Scientist: The starting design is an antibody Fv against a lipoyl-binding domain-containing protein from Bacillota.

Target: MIKYSENGLWIKQEDNRYTVGISPKGQDDIGDVSFVELFNQENLTIEDSFMSVEAAKAVTEFVSPLSGKVVAWHTELEDNPEMLNQVDTAVNWIYTLEEVDEAAFASLLDKDLPIVCEKKEGCEN

Starting design: VH: QITLKESGPTLVKPTQTLTLTCTVSGFSLTNSLVNWIRQPPGKALEWLGVIWRKGHTRYNAAFMSRLTITKDNSKNQVVLTMNNMDPVDTATYYCARSRIDQFSPVLDYWGQGTLVTVSS VL: DIQMTQSPSSLSASVGDRVTITCKASQDISDRVAWYQQKPGKAPKLLIYDASTRETGVPDRFSGSGYGTDFTFTISSLQPEDIATYFCQQAFVFPLTFGQGTKLEIK

Folding the sequences together gives this model.
Amino acid sequence: MIKYSENGLWIKQEDNRYTVGISPKGQDDIGDVSFVELFNQENLTIEDSFMSVEAAKAVTEFVSPLSGKVVAWHTELEDNPEMLNQVDTAVNWIYTLEEVDEAAFASLLDKDLPIVCEKKEGCEN
Amino acid sequence: QITLKESGPTLVKPTQTLTLTCTVSGFSLTNSLVNWIRQPPGKALEWLGVIWRKGHTRYNAAFMSRLTITKDNSKNQVVLTMNNMDPVDTATYYCARSRIDQFSPVLDYWGQGTLVTVSS
Amino acid sequence: DIQMTQSPSSLSASVGDRVTITCKASQDISDRVAWYQQKPGKAPKLLIYDASTRETGVPDRFSGSGYGTDFTFTISSLQPEDIATYFCQQAFVFPLTFGQGTKLEIK
Repeated sequence: MIKYSENGLWIKQEDNRYTVGISPKGQDDIGDVSFVELFNQENLTIEDSFMSVEAAKAVTEFVSPLSGKVVAWHTELEDNPEMLNQVDTAVNWIYTLEEVDEAAFASLLDKDLPIVCEKKEGCEN
Repeated sequence: QITLKESGPTLVKPTQTLTLTCTVSGFSLTNSLVNWIRQPPGKALEWLGVIWRKGHTRYNAAFMSRLTITKDNSKNQVVLTMNNMDPVDTATYYCARSRIDQFSPVLDYWGQGTLVTVSS
Repeated sequence: DIQMTQSPSSLSASVGDRVTITCKASQDISDRVAWYQQKPGKAPKLLIYDASTRETGVPDRFSGSGYGTDFTFTISSLQPEDIATYFCQQAFVFPLTFGQGTKLEIK
């Protein structure tokens, strides 16, 4: 089962494990990624920063949409940041959590956010 | 009580190498980015570069051929080295912390600055 | 590199006046603008980030707005202690770049 966060992440539930990666909206928001720092925490709380990126459209941090125990980090991302530009969730994943509150997961978005032209008539980039 | 403090020579001769040290307190260099910025007298701020939490550096292209930023996390120090100083490099030099939340890199704490004069 | 063009370069106003300063980015930077106050002989102080969010402890007479390329910084009622130079900064990508500054004086 897949859910999405407003900050451009996908979250995939497989049994009691929740894998988080960058969604198409997240990829569009930041552009091509050139640098990644993973924070490698053992536990995350909702809104904890877990990754910083330098990309073509942003220098930013991502915050976790869920609380839980981190059981895996995609450590190859720091040496291969372009993996975050891929569409394959087996490639663009970032971390996996256990001990996640199911109600918190259920409250996430059912669909990724669309690319939207804010405040302007016509879609200008 | 987050603080940053620049230290080093205030007078440098042309062609010499400038070394400035930023000593930080109240936060860890493993959790924050540190930037170097300078301000020539009466002129705009110029961003020189940044050192990331794990030691990756990014430099302003205008200075990168003569600029090095390093750090020692255990000493709470970030070091700027700038080769081949020229009188046009006379400026107040600042170190500043940036936080990166999900929106933008912000320079939320600045050192007091140190004026470096380059002249014979 | 993203250029930040700030206007006016200097401004005189009376205590109690509404002051407006503008910044224009050379490309779309979303809401990724910060505004700083720099008093003579001192380091810049962060006032506004993400175009409109006040940093903790900043008086509510300071505000910002804008999105895309055009940004505005406002002091709703000028106070004597607001004599300073004000800078915008794009916080969109490295290298970070700054506006040339607006020197604000009390007449």

How does it sit?

Colleague: Heavy chain (HC) CDR-H2 lies over target F35 and E37, while CDR-H3 and light chain (LC) CDR-L3 meet the target stretch from K57 to E61. Every structure and binding effect here is computed, not measured. Numbering is sequential along each chain, and residues without HC or LC are the target's.

Scientist: Give a verdict on HC W52H: tighter, looser, or the same?

Colleague: Looser, by prediction. The tryptophan rests against F35, E37, S52 and V59, and the mutant has no reliable pose. Histidine is probably too small and polar to cover that patch.

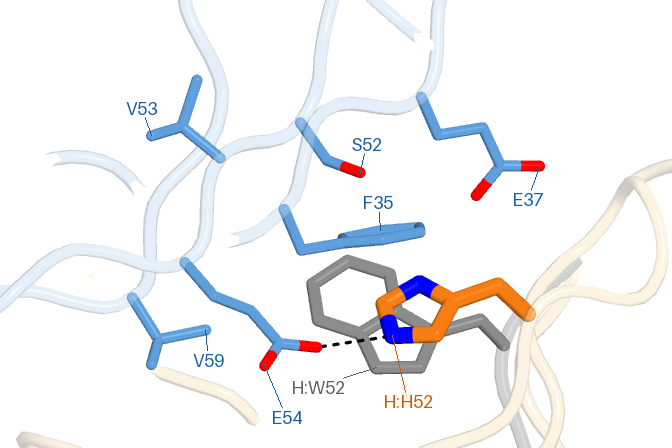
HC W52H near F35, E37 and V59, with the old side chain gray, the new one orange and target residues blue. Each close-up shows one of several predicted models, with close polar atoms joined by dashes; a bond that most other predictions lack is treated as absent in the text.

Scientist: Does HC D101G hold the target more tightly?

Colleague: The prediction says yes, so it becomes the parent for subsequent edits. This CDR-H3 position keeps its backbone pairing with E61, while its other hydrogen bond moves from T60 to E61 and HC I100 leaves V59. Removing a negative charge beside E61 may ease repulsion.

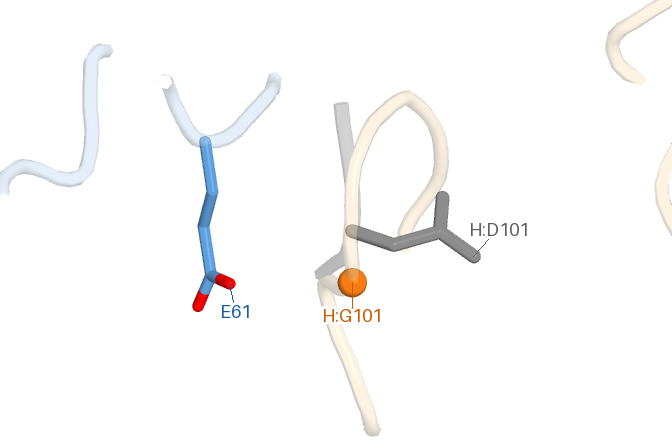
HC D101G beside target E61.

Scientist: Gain, loss or no change from LC F92D?

Colleague: Essentially no predicted change, so the parent stays. Aspartate gives up the ring's contact with K57 but keeps the backbone bond to V59. LC R32 gains a hydrogen bond to V59's backbone, which may compensate.

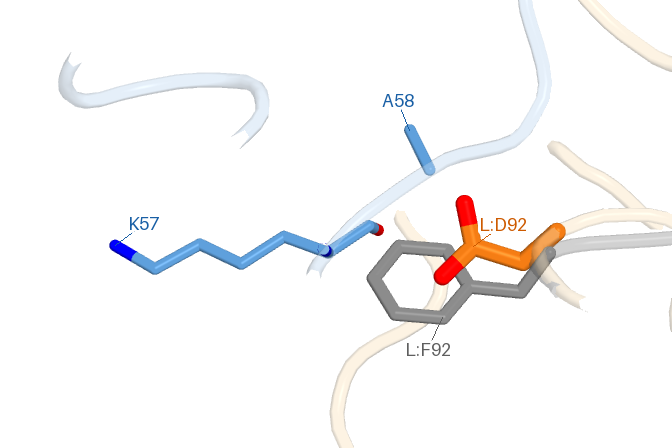
LC F92D beside target K57 and A58.

Scientist: So if I introduce HC P105N, does binding go down?

Colleague: No, predicted binding goes up, and the edit is kept. Asparagine only grazes V59, where proline packed. However, HC I100 regains V59, HC R53 settles against E37, and HC G101 trades one E61 hydrogen bond for one to T60. Replacing rigid proline may let CDR-H3 seat better.

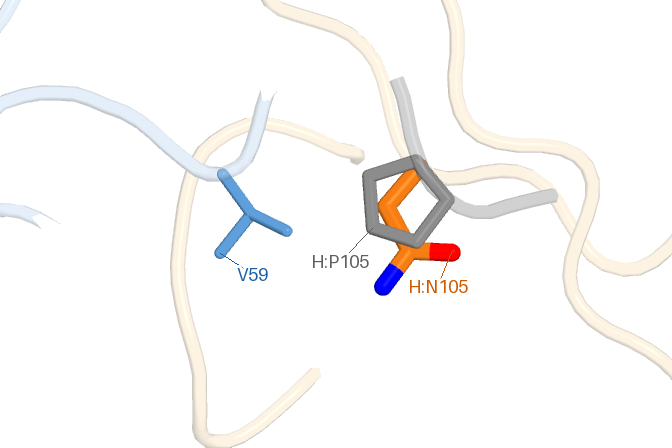
HC P105N beside target V59.

Scientist: Assess whether HC R53L damages binding.

Colleague: It does; modelled binding suffers badly. This CDR-H2 arginine forms salt bridges with E37 and E61, hydrogen-bonds to S52 and lies against F39. The mutant cannot be placed confidently, plausibly because leucine offers those acids no charge.

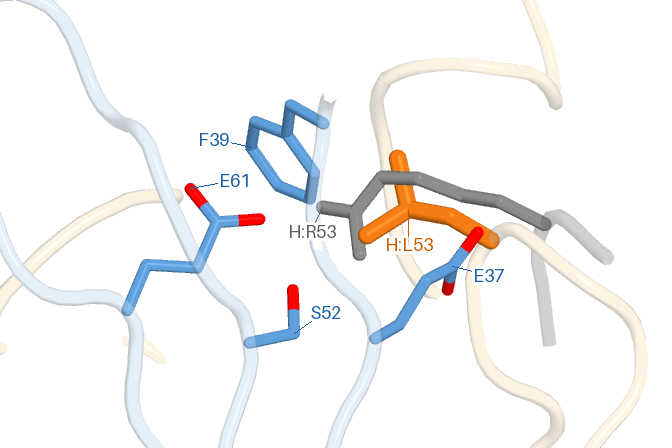
HC R53L among target E37, F39, S52 and E61.

Scientist: And HC R53Y: tighter, looser, or the same?

Colleague: Far looser in the prediction, again without a dependable pose. Tyrosine can pack and donate a hydrogen bond, so the result suggests that arginine's charge and reach matter here.

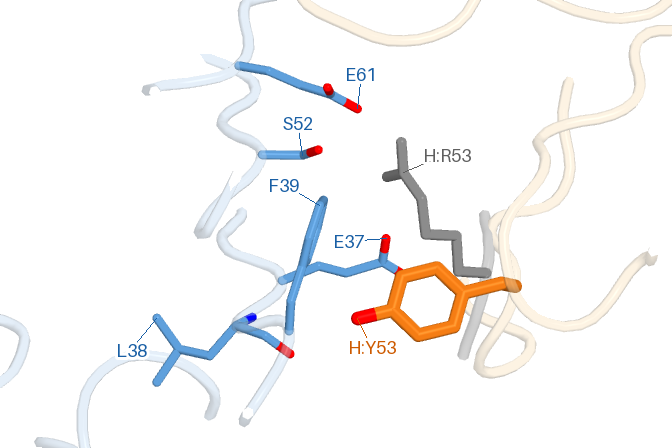
HC R53Y laid onto the parent's pose, near E37, F39 and E61.

Scientist: Does HC K54A hold on more tightly?

Colleague: Seemingly not; its predicted grip loosens sharply. Lysine pairs with E78, contacts E37 and hydrogen-bonds to L38's backbone. The mutant's placement is uncertain, but alanine lacks the length and charge this acidic patch appears to need.

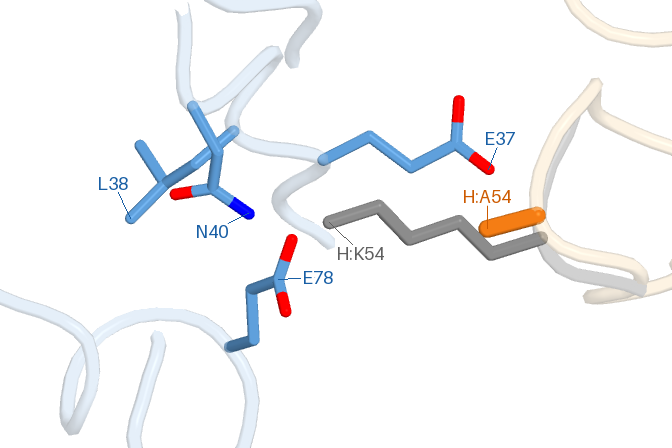
HC K54A laid onto the parent's pose, near E37, L38 and E78.

Scientist: Gain, loss or no change from LC F92I?

Colleague: A large predicted gain, making this the parent. Packing shifts from K57 to A58 and the backbone bond with V59 survives, though HC F103 stops packing against T60. A compact, branched hydrophobe may fit beside little A58 better than either a ring or an acid.

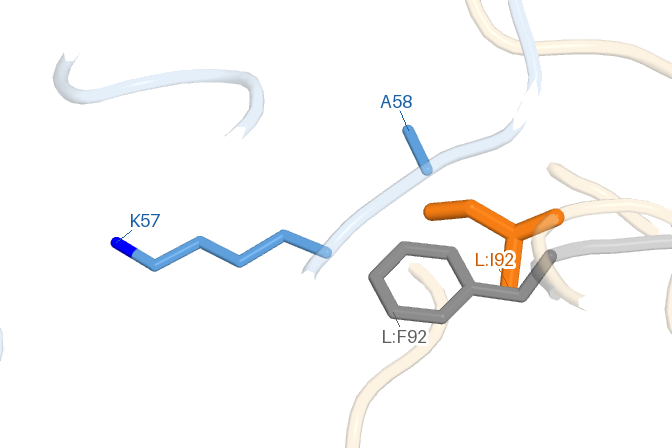
LC F92I beside target K57 and A58.

Scientist: If I introduce HC Q102K/LC I92A, does binding go down?

Colleague: Yes, it is predicted to drop steeply. In the parent, HC Q102 only brushes N7, T60, E61 and V63, whereas LC I92 rests on A58. The mutant has no trustworthy pose. Trimming the isoleucine could cost packing, but neither edit can be blamed alone.

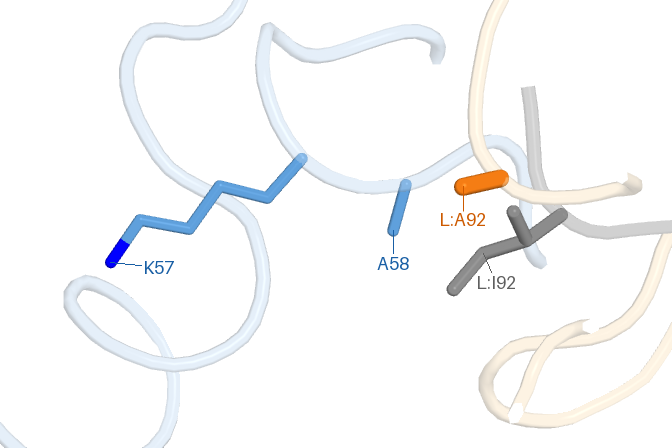
LC I92A beside target K57 and A58.

Scientist: Assess whether HC H56R/HC Q102D damages binding.

Colleague: It does; computed binding suffers greatly, and the pose is unresolved. Arginine might disturb the histidine's fit against F35, or aspartate might repel nearby E61. Their effects cannot be separated.

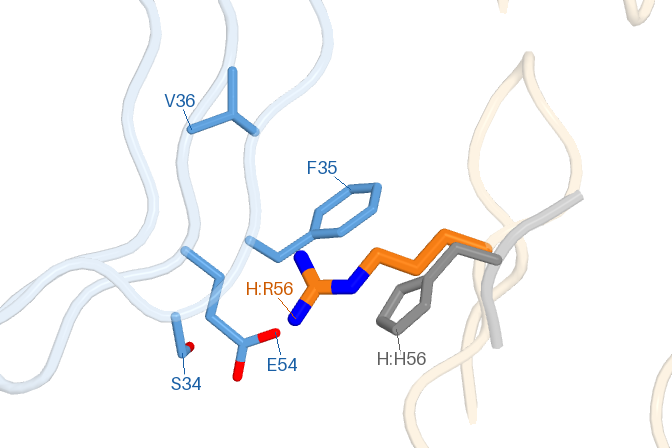
HC H56R laid onto the parent's pose, near F35 and E54.

Scientist: What is the verdict on HC F103A?

Colleague: Much looser, as modelled. The parent's phenylalanine reaches D29, I30 and A58, and its backbone bonds to T60. Alanine makes no lasting contact, and HC I100 loses V59, T60 and E61. HC S104 picks up E61 and HC N105 bonds to V59's backbone, suggesting that the loop rearranges without its large side chain.

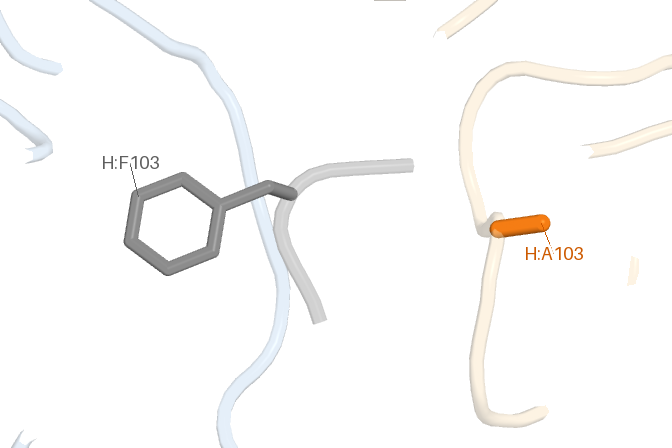
HC F103A, with the parent laid onto the mutant's pose.

Scientist: Does HC S104T/HC N105V grip more tightly?

Colleague: By prediction, yes, and both edits join the parent. Threonine skims V59 just as serine did, while valine packs against it where asparagine hardly reached. That hydrophobic contact is a plausible cause, although neither edit is isolated.

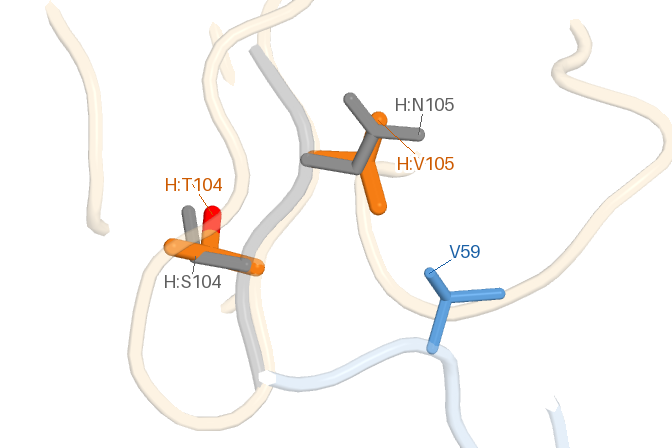
HC S104T/HC N105V beside target V59.

Scientist: Gain, loss or no change from LC V93W/LC F94I?

Colleague: A large computed loss. Tryptophan lies against A56 and K57 instead of valine's partner A58, while isoleucine retains phenylalanine's contacts with E54 and V59. Next door, LC I92 loses both its A58 packing and its backbone bond with V59. Added bulk may displace CDR-L3, though either edit could contribute.

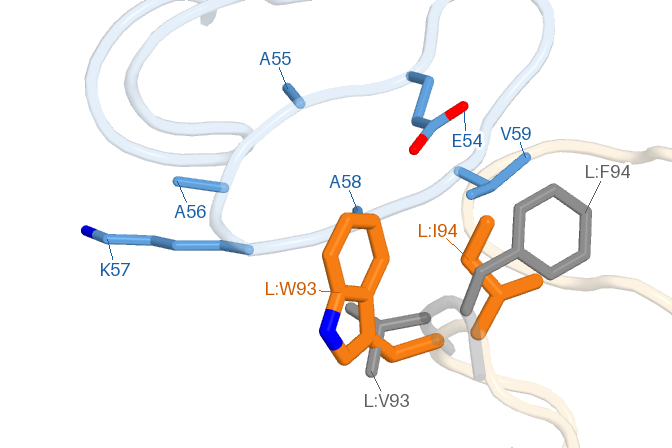
LC V93W/LC F94I along target E54 to V59.

Scientist: So if I introduce HC F103R, does binding fall?

Colleague: No, it is expected to hold about steady, and the parent stays. Arginine loses D29 and I30 but keeps A58 and the backbone bond to T60, while HC T104 gains a backbone pairing with V59. Its long side chain may stand in for the ring as alanine could not.

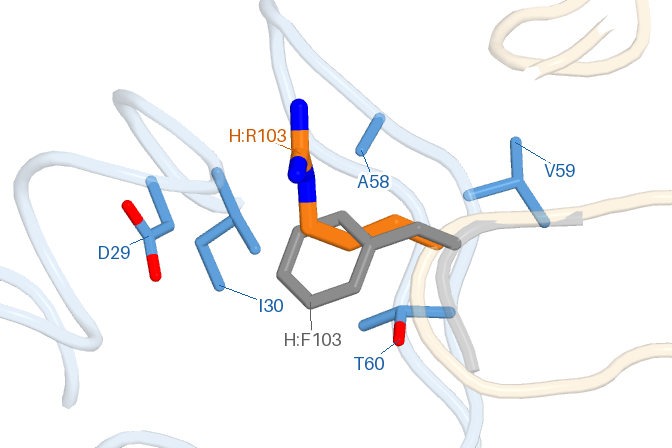
HC F103R near target D29, I30, A58 and T60.

Scientist: Assess whether HC F103Y damages binding.

Colleague: It doesn't; predicted binding is about stable, and the edit is not kept. Tyrosine preserves phenylalanine's contacts and adds packing against T60, and HC T104 again pairs with V59. The contacts don't explain why these additions bring no clear benefit.

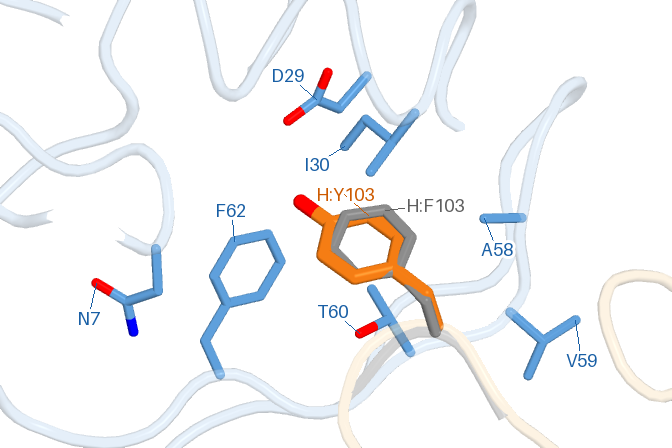
HC F103Y near target D29, I30, A58 and T60.

Scientist: Tighter, looser, or the same with HC R53H/HC G101E?

Colleague: Looser, by prediction. Histidine still touches and hydrogen-bonds to E37, but arginine's salt bridges and its contacts with F39 and S52 disappear. Glutamate keeps glycine's backbone pairing with E61 and loses the T60 bond. Both edits make the binder more negative beside target acids, so either may be responsible.

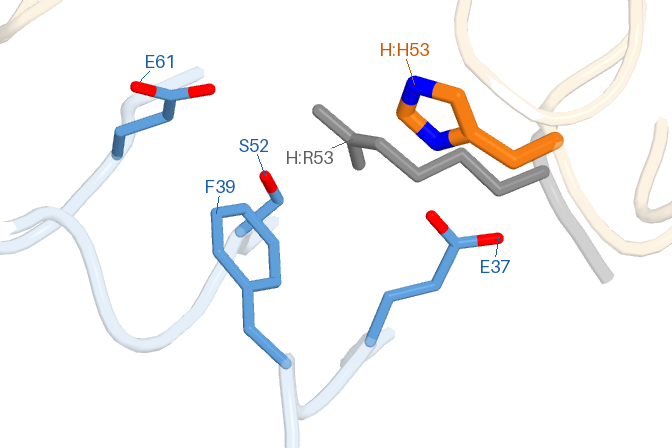
HC R53H among target E37, F39, S52 and E61.

Scientist: Does HC W52G hold the target more tightly?

Colleague: Seemingly not; its modelled grip loosens greatly. Glycine only just reaches E37, and tryptophan's packing against F35, S52 and V59 is gone. Together with the histidine mutant, this suggests the patch needs a broad ring.

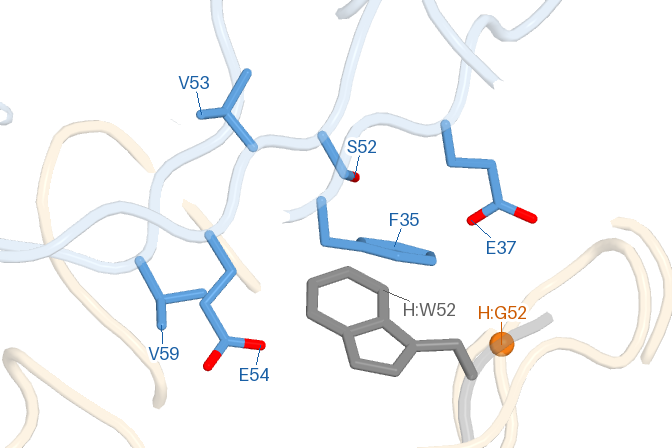
HC W52G near target F35, E37, S52 and V59.

Scientist: Which design comes out best overall?

Colleague: The one carrying HC D101G/HC S104T/HC P105V/LC F92I. It is predicted to bind far better than the start, with a confidently modelled interface.

Its sequence: VH: QITLKESGPTLVKPTQTLTLTCTVSGFSLTNSLVNWIRQPPGKALEWLGVIWRKGHTRYNAAFMSRLTITKDNSKNQVVLTMNNMDPVDTATYYCARSRIGQFTVVLDYWGQGTLVTVSS VL: DIQMTQSPSSLSASVGDRVTITCKASQDISDRVAWYQQKPGKAPKLLIYDASTRETGVPDRFSGSGYGTDFTFTISSLQPEDIATYFCQQAIVFPLTFGQGTKLEIK

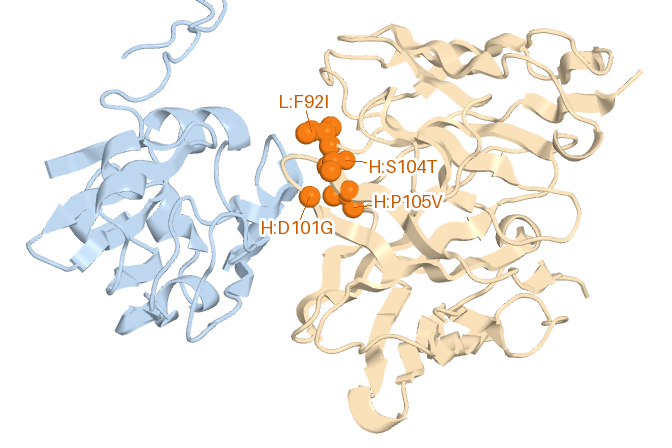
The final complex, with the target pale blue, the binder pale orange and side chains that differ from the start as orange spheres.

Scientist: What does this target want from a binder?

Colleague: The predictions favor long, positive side chains facing its acids: HC R53 between E37 and E61, and HC K54 at E78. HC R58 also pairs with E54, though no mutant probes it. Alongside them, HC W52 supplies a broad aromatic surface over F35 and V59.

Around A58 and V59, they favor branched hydrophobes, namely LC I92 and, together with HC T104, HC V105. HC I100, LC V93 and LC F94 complete that packing, and glycine is preferred to aspartate at HC 101, where the backbone meets E61. HC 103 appears to need a large side chain, with phenylalanine, tyrosine and arginine all comparable.

They argue against shrinking HC W52, cutting HC F103 to alanine, or removing the charge of HC R53 or HC K54. Extra bulk at LC 93 and charges at HC 102 also look risky, though that evidence comes only from paired edits.